The starting design was a nanobody that sat across a stretch of strands on its target, bacterial dihydroorotate dehydrogenase, with CDR2 lying along the strands and CDR1 and CDR3 reaching to nearby loops.

Target sequence: MDAEIRLVYVTTPDPDIARAIARDVVAGGLAACANILPGMESLYRWLGKLAQAAETVLILKCRAAGFAALAARVKALHPYDVPCIIALPVSDGTPDYLNWLVRESAGVAMPVDEETM

Starting nanobody: EVQLVESGGGLVQPGRSLTLSCAASGFTIKNYAMGWYRQAPGKQRELVAAILVDTTVYADSVKGRFTISRDNAKNSIYLQMNSLRPEDTALYYCAAARGISTEDFKYWGQGTQVTVSS

In silico complex, binder last:
Amino acid sequence: MDAEIRLVYVTTPDPDIARAIARDVVAGGLAACANILPGMESLYRWLGKLAQAAETVLILKCRAAGFAALAARVKALHPYDVPCIIALPVSDGTPDYLNWLVRESAGVAMPVDEETM
Amino acid sequence: EVQLVESGGGLVQPGRSLTLSCAASGFTIKNYAMGWYRQAPGKQRELVAAILVDTTVYADSVKGRFTISRDNAKNSIYLQMNSLRPEDTALYYCAAARGISTEDFKYWGQGTQVTVSS
Repeated sequence: MDAEIRLVYVTTPDPDIARAIARDVVAGGLAACANILPGMESLYRWLGKLAQAAETVLILKCRAAGFAALAARVKALHPYDVPCIIALPVSDGTPDYLNWLVRESAGVAMPVDEETM
Repeated sequence: EVQLVESGGGLVQPGRSLTLSCAASGFTIKNYAMGWYRQAPGKQRELVAAILVDTTVYADSVKGRFTISRDNAKNSIYLQMNSLRPEDTALYYCAAARGISTEDFKYWGQGTQVTVSS
């Protein structure tokens, strides 16, 4: 159970980039769903200073077995040289929702239709 | 394709001012760490100033005299150099790194020469 589903934490420079990544990976079946949380602040060390940037959190949910393919696709679409793409194991969840996640992250692409966001 | 094109270098007298420009293409600068480096003959290349979002860094030798700025609408950064000294003579490079992992500036311009004659 604890190795089957991943909650994938990604940070992006803005919500438009998060939406573009989310649309691609959800439509491609690599992630079952995406949550986009704008208005996040990052603090980090940069060139000897404490730096701050406004960013967006993108949360994806996928099968553990699909994480490598998902991460590779997110990295390919991400504008950063070294993007934040990390996964946490999902230790528990309601059975209906977990079953849905497994079905919808099987890597089966949707028909080629572009949704307007 | 990422390209950085510097301009604004020249020959100036000590105490005068210059503004360097760096026009970026192939990416949107607001999401990048951007910087100015310089290299004098026979010396190692050194950081002059860098900007990431709202954070700026300056070399001690230029603090109070130089100001880095960014114009996202023009996709450009600038270096305002005031109170120029002969030791500021160098080839000035624009540099960029993608994202917040910024210790490795990987994209470089060709450089613009600044000469401060005493």

The target's Trp46 lay against the binder's Ala33, Ala50, Leu52, Thr55 and Val57, while binder residues Arg98 and Ile100 met the target's Asp81 and Tyr44, respectively. Numbering is sequential along each chain, not by antibody convention. All structures and changes in binding described here were predicted, and none was measured. Each candidate was made from the best design so far, the template, and compared with it.

The first candidate carried A50I, in CDR2, where alanine had rested against the target's Trp46. Computed binding went down. The model could not place this candidate reliably, so crowding by the branched side chain is only a guess.

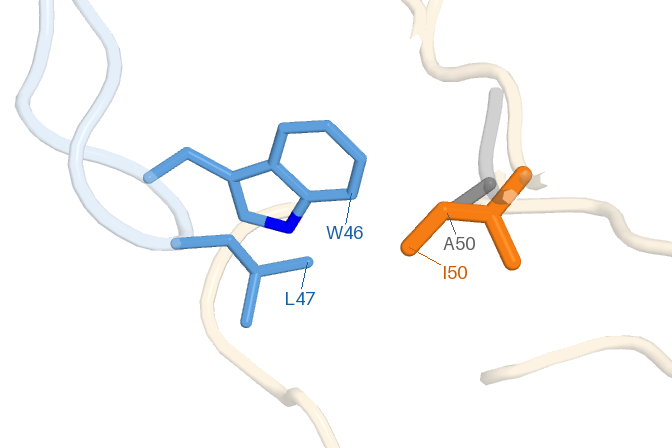
A50I is shown near target Trp46 and Leu47, with the old side chain gray, the new one orange and target residues blue. In every panel, a dashed line is a polar contact in that particular model; the discussion ignores those that don't recur across predictions.

In CDR3, I100P replaced an isoleucine that touched the target's Tyr44. The modelled interaction was about as strong as before, and the template stayed. Proline contacted Tyr44 and also the target's Tyr80, a gain perhaps offset by the binder's Arg98 losing its salt bridge to Asp81.

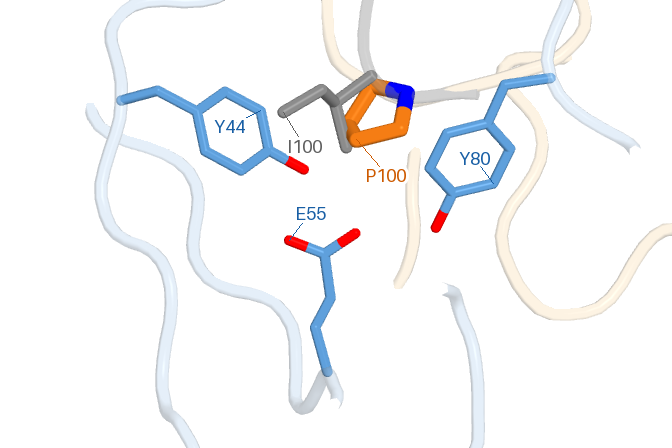
I100P is shown with target Tyr44, Glu55 and Tyr80.

L52N changed a CDR2 leucine lying against the target's Tyr44 and Trp46. This candidate was more likely to bind, by the model, and became the template. Asparagine kept the Trp46 contact and hydrogen-bonded to Tyr44, suggesting that a compact polar group suited the spot. The binder's Tyr32, Ser101 and Thr102 also picked up contacts with target Pro79, Tyr44 and Trp46, respectively.

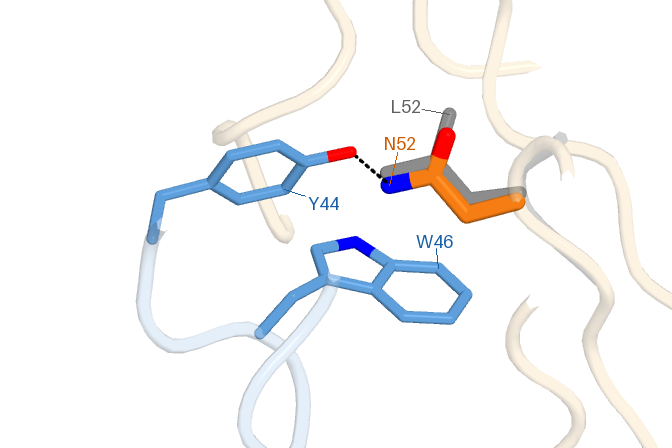
L52N appears beside target Tyr44 and Trp46.

A50D put an acid in place of the alanine next to the target's Trp46. Computed binding fell sharply. No dependable binding arrangement emerged, but burying a charge against an aromatic ring would plausibly be costly. Taken with isoleucine, this suggested a site for something small and nonpolar.

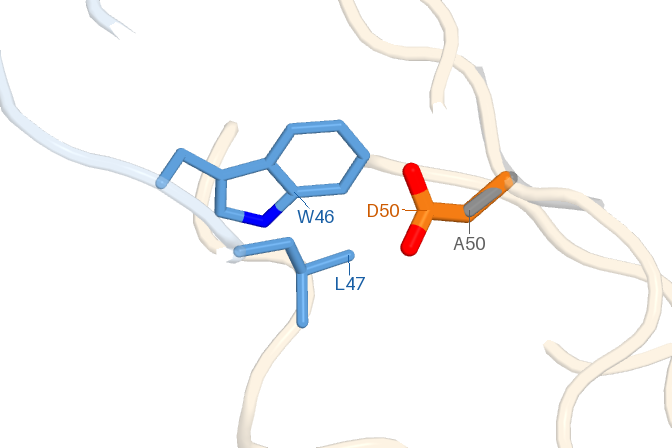
A50D is laid onto the earlier design's pose, near target Trp46 and Leu47.

S101R lengthened a CDR3 serine that contacted the target's Tyr44. The modelled interaction got stronger, and the mutation was carried forward. Arginine still lay against Tyr44 and reached the target's Glu55, forming a salt bridge that probably accounted for the gain.

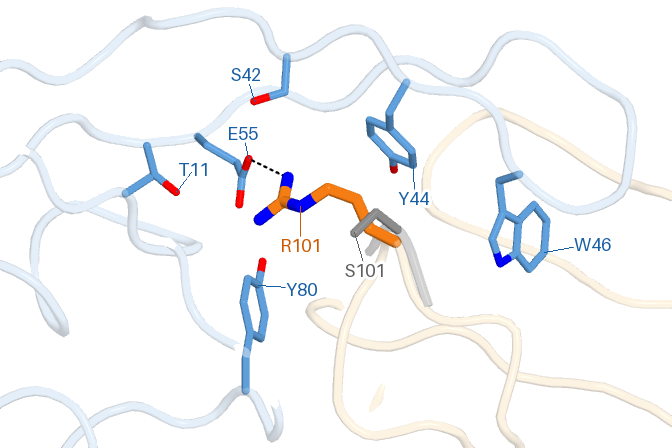
S101R is shown among target residues including Tyr44 and Glu55.

N52R exchanged the asparagine that hydrogen-bonded to the target's Tyr44 and touched Trp46. By the model, the candidate was far less likely to bind. Arginine held on to Trp46 but lost the Tyr44 bond. Leucine had lacked that bond too, so the steep drop may also have reflected arginine's length or charge.

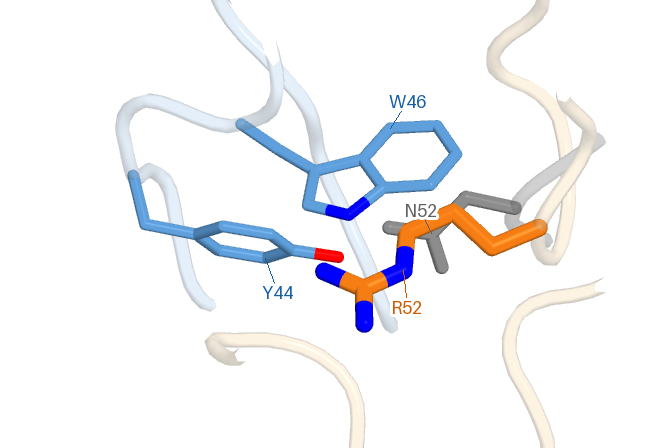
N52R appears with target Tyr44 and Trp46.

G99L added a side chain to a CDR3 glycine that only grazed the target's Tyr80. Computed binding went down. Leucine did settle against Tyr80, but the binder's Tyr32 lost its packing on target Pro79 and its hydrogen bond to that backbone, as though the bulk had nudged the loops out of place.

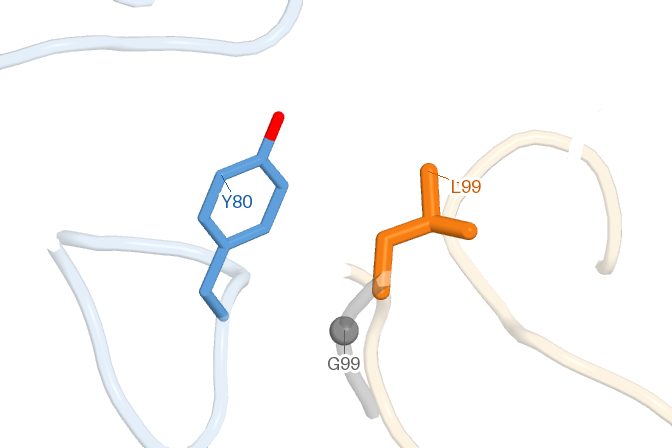
G99L is shown next to target Tyr80.

R98L removed the charge from a CDR3 residue that leaned on the target's Asp81 and shared a main-chain hydrogen bond with it. Computed binding hardly moved, and the template kept arginine. Leucine preserved both interactions, which suggested that neither needed a positive charge.

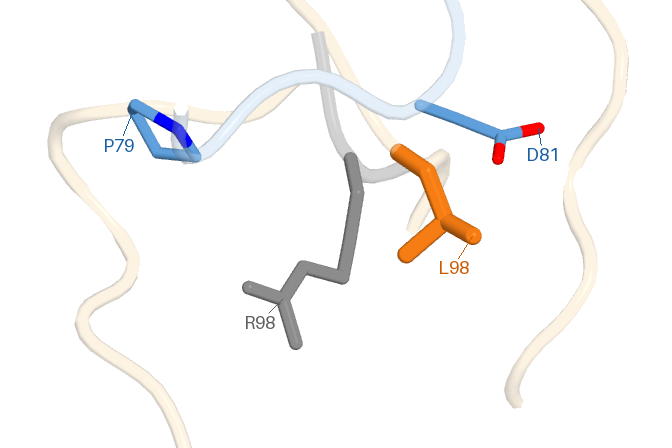
R98L is shown with target Pro79 and Asp81.

In CDR1, N31Y replaced an asparagine whose contact was the target's Pro13. The model rated the candidate more likely to bind, and it became the template. Tyrosine spread over target Pro13, Asp14, Ile17 and Pro79 and hydrogen-bonded to Asp14, while the binder's Ile100 gained a backbone bond to Tyr44. The broader coverage apparently outweighed the loss of the binder's Tyr32 contacts with Pro79 and its Lys106 salt bridge to Asp81.

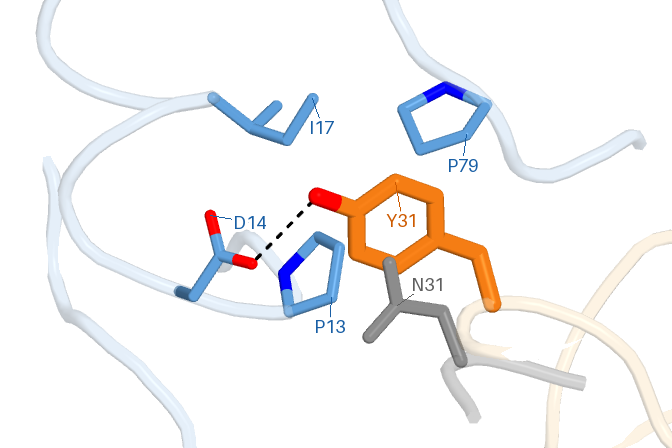
N31Y appears with target Pro13, Asp14, Ile17 and Pro79.

Y31P then put proline where the tyrosine had spanned that patch. The modelled interaction weakened. Proline reached only the target's Pro13, supporting the idea that the large ring and its hydroxyl were useful here.

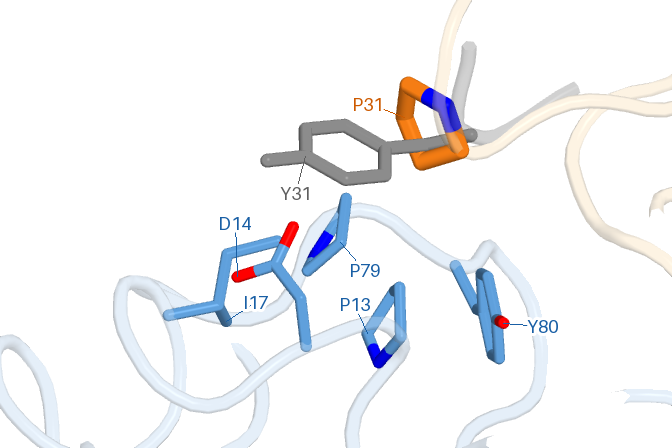
Y31P is shown near target Pro13, Asp14, Ile17, Pro79 and Tyr80.

I100E altered the isoleucine that by now touched the target's Tyr44, Glu55 and Tyr80, with a backbone bond to Tyr44. Computed binding dropped steeply. Glutamate contacted both tyrosines and even hydrogen-bonded to Tyr80, but it lost the backbone bond and sat close to Glu55. Since proline had been tolerated earlier, repulsion between the acids was the likeliest cause.

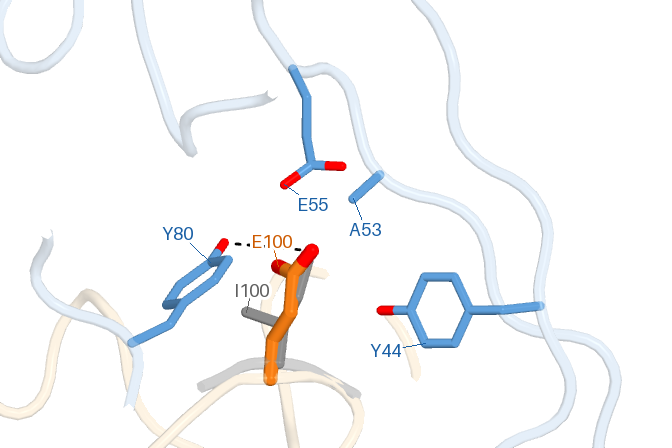
I100E appears among target Tyr44, Ala53, Glu55 and Tyr80.

T102E changed a CDR3 threonine that made a backbone hydrogen bond to the target's Trp46. The candidate was about equally likely to bind, by the model, and was not adopted. The bond survived, as main-chain bonds often do. Elsewhere, gains and losses may have cancelled: the binder's Tyr32 regained target Pro79, for instance, while its Lys30 lost a salt bridge to Asp14.

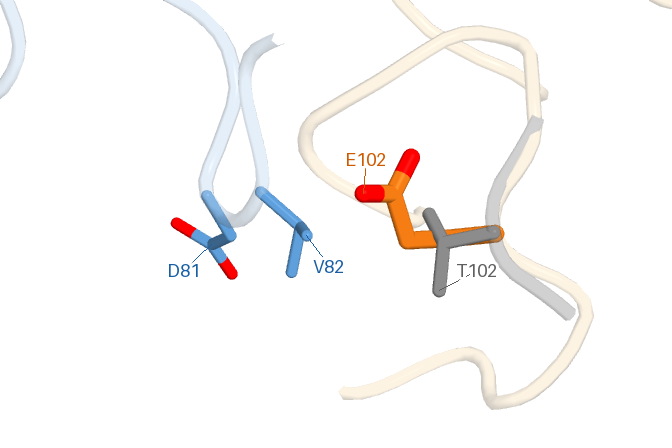
T102E is shown with target Asp81 and Val82.

R98N replaced the arginine, which in this template hydrogen-bonded to the backbone of target His78 and Pro79 as well as holding Asp81. The modelled interaction got weaker. Asparagine retained only the Asp81 contacts. Those had sufficed for leucine in an earlier template, so either the newer bonds mattered or the position preferred a side chain with more hydrocarbon.

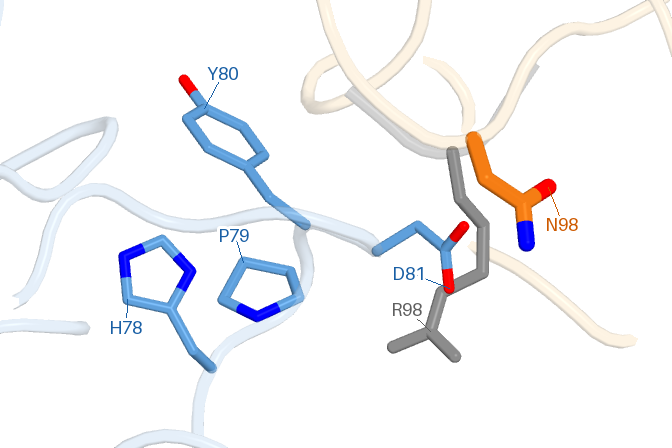
R98N appears beside target His78, Pro79, Tyr80 and Asp81.

G99Y introduced a ring at the glycine that skimmed the target's Tyr80. Computed binding declined. Tyrosine met target Tyr80 and Val82, but the binder's Arg98 lost its hydrogen bonds to His78 and Pro79, and Ile100 its bond to Tyr44. As with leucine, local packing seemed to come at the neighbours' expense.

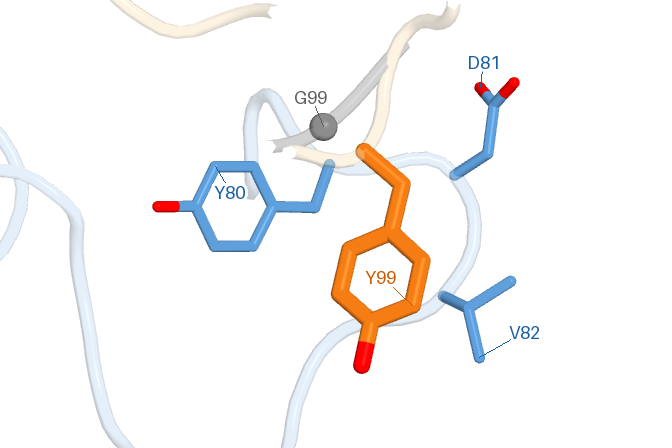
G99Y is shown with target Tyr80, Asp81 and Val82.

F105T shortened a CDR3 phenylalanine resting on the target's Leu47. This left the candidate less likely to bind, by the model. Threonine found no consistent partner on the target, and the binder's Arg98 again let go of His78 and Pro79, although Tyr32 and Lys106 gained contacts. The ring may have both covered Leu47 and supported the loop.

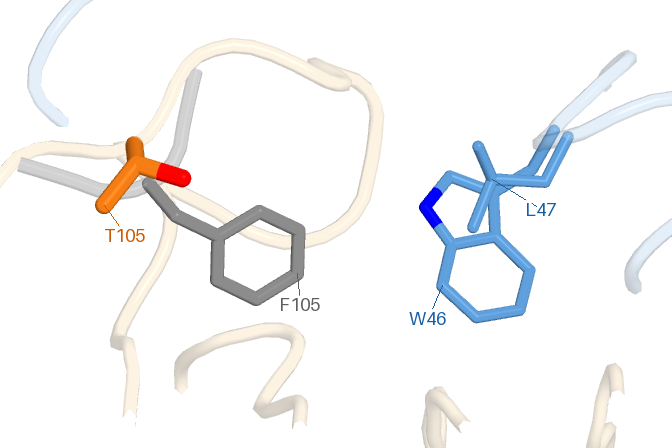
F105T appears near target Trp46 and Leu47.

R101Y swapped out the arginine that lay on the target's Tyr44 and paired with Glu55. Computed binding went up, and tyrosine entered the template. It hydrogen-bonded to target Ser42 and Glu55 and nestled against Tyr44 and Tyr80, a combination that probably suited this partly aromatic, partly polar site better than a salt bridge. Nearby, the binder's Tyr32 recovered Pro79, while Arg98 and Ile100 gave up some hydrogen bonding.

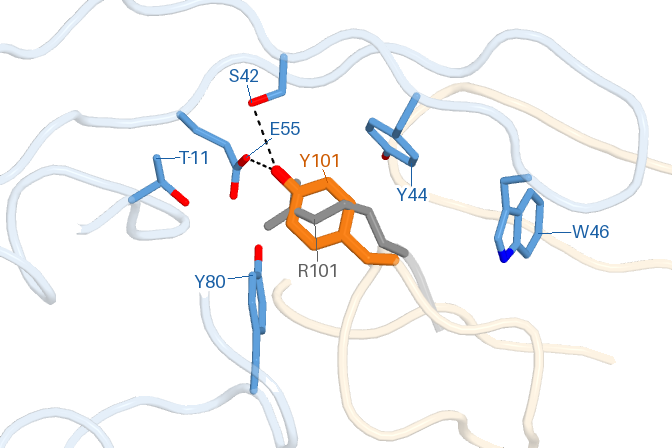
R101Y is shown among target residues including Ser42, Tyr44, Glu55 and Tyr80.

Y101M substituted a flexible, nonpolar chain for the tyrosine engaging target Ser42, Tyr44, Glu55 and Tyr80. The modelled interaction became weaker. Methionine touched only Tyr44, and the binder's Tyr32 slipped off Pro79, so hydrophobic bulk alone appeared not to replace the ring and hydroxyl.

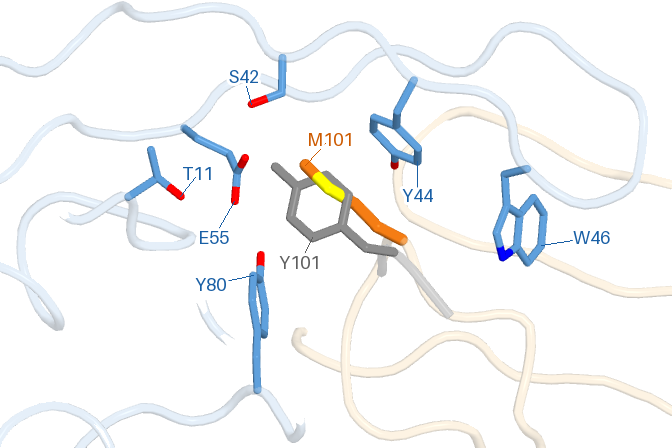
Y101M appears with target residues including Ser42, Tyr44, Glu55 and Tyr80.

The best design overall carried N31Y, L52N and S101Y relative to the start. It was far more likely to bind, by the model, though its interface was predicted with only moderate confidence.

Final nanobody: EVQLVESGGGLVQPGRSLTLSCAASGFTIKYYAMGWYRQAPGKQRELVAAINVDTTVYADSVKGRFTISRDNAKNSIYLQMNSLRPEDTALYYCAAARGIYTEDFKYWGQGTQVTVSS

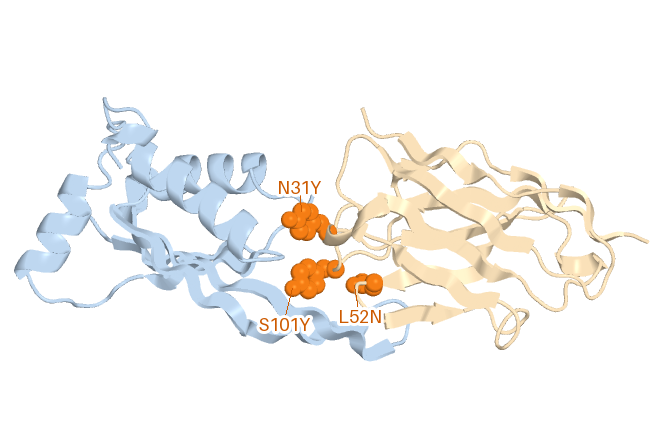
The whole final complex is shown with the target pale blue, the binder pale orange and the side chains that differ from the start as orange spheres.

Against this target, the predictions favored a binder that surrounded Tyr44 and Trp46 and combined packing with hydrogen bonds. That meant tyrosine at binder position 31 for the target's patch around Pro13 and Asp14, a short polar asparagine at 52 for Tyr44, and tyrosine at 101 to reach Ser42, Glu55 and Tyr80. They also favored keeping the binder's small Ala50, a nonpolar residue at 100 and Phe105. Positions 98 and 102 bonded through their backbones and allowed some variation, though not asparagine at 98. The things to avoid were added bulk at 50 or 99 and, above all, an acid at 50 or 100 or arginine at 52, which brought the largest falls in computed binding.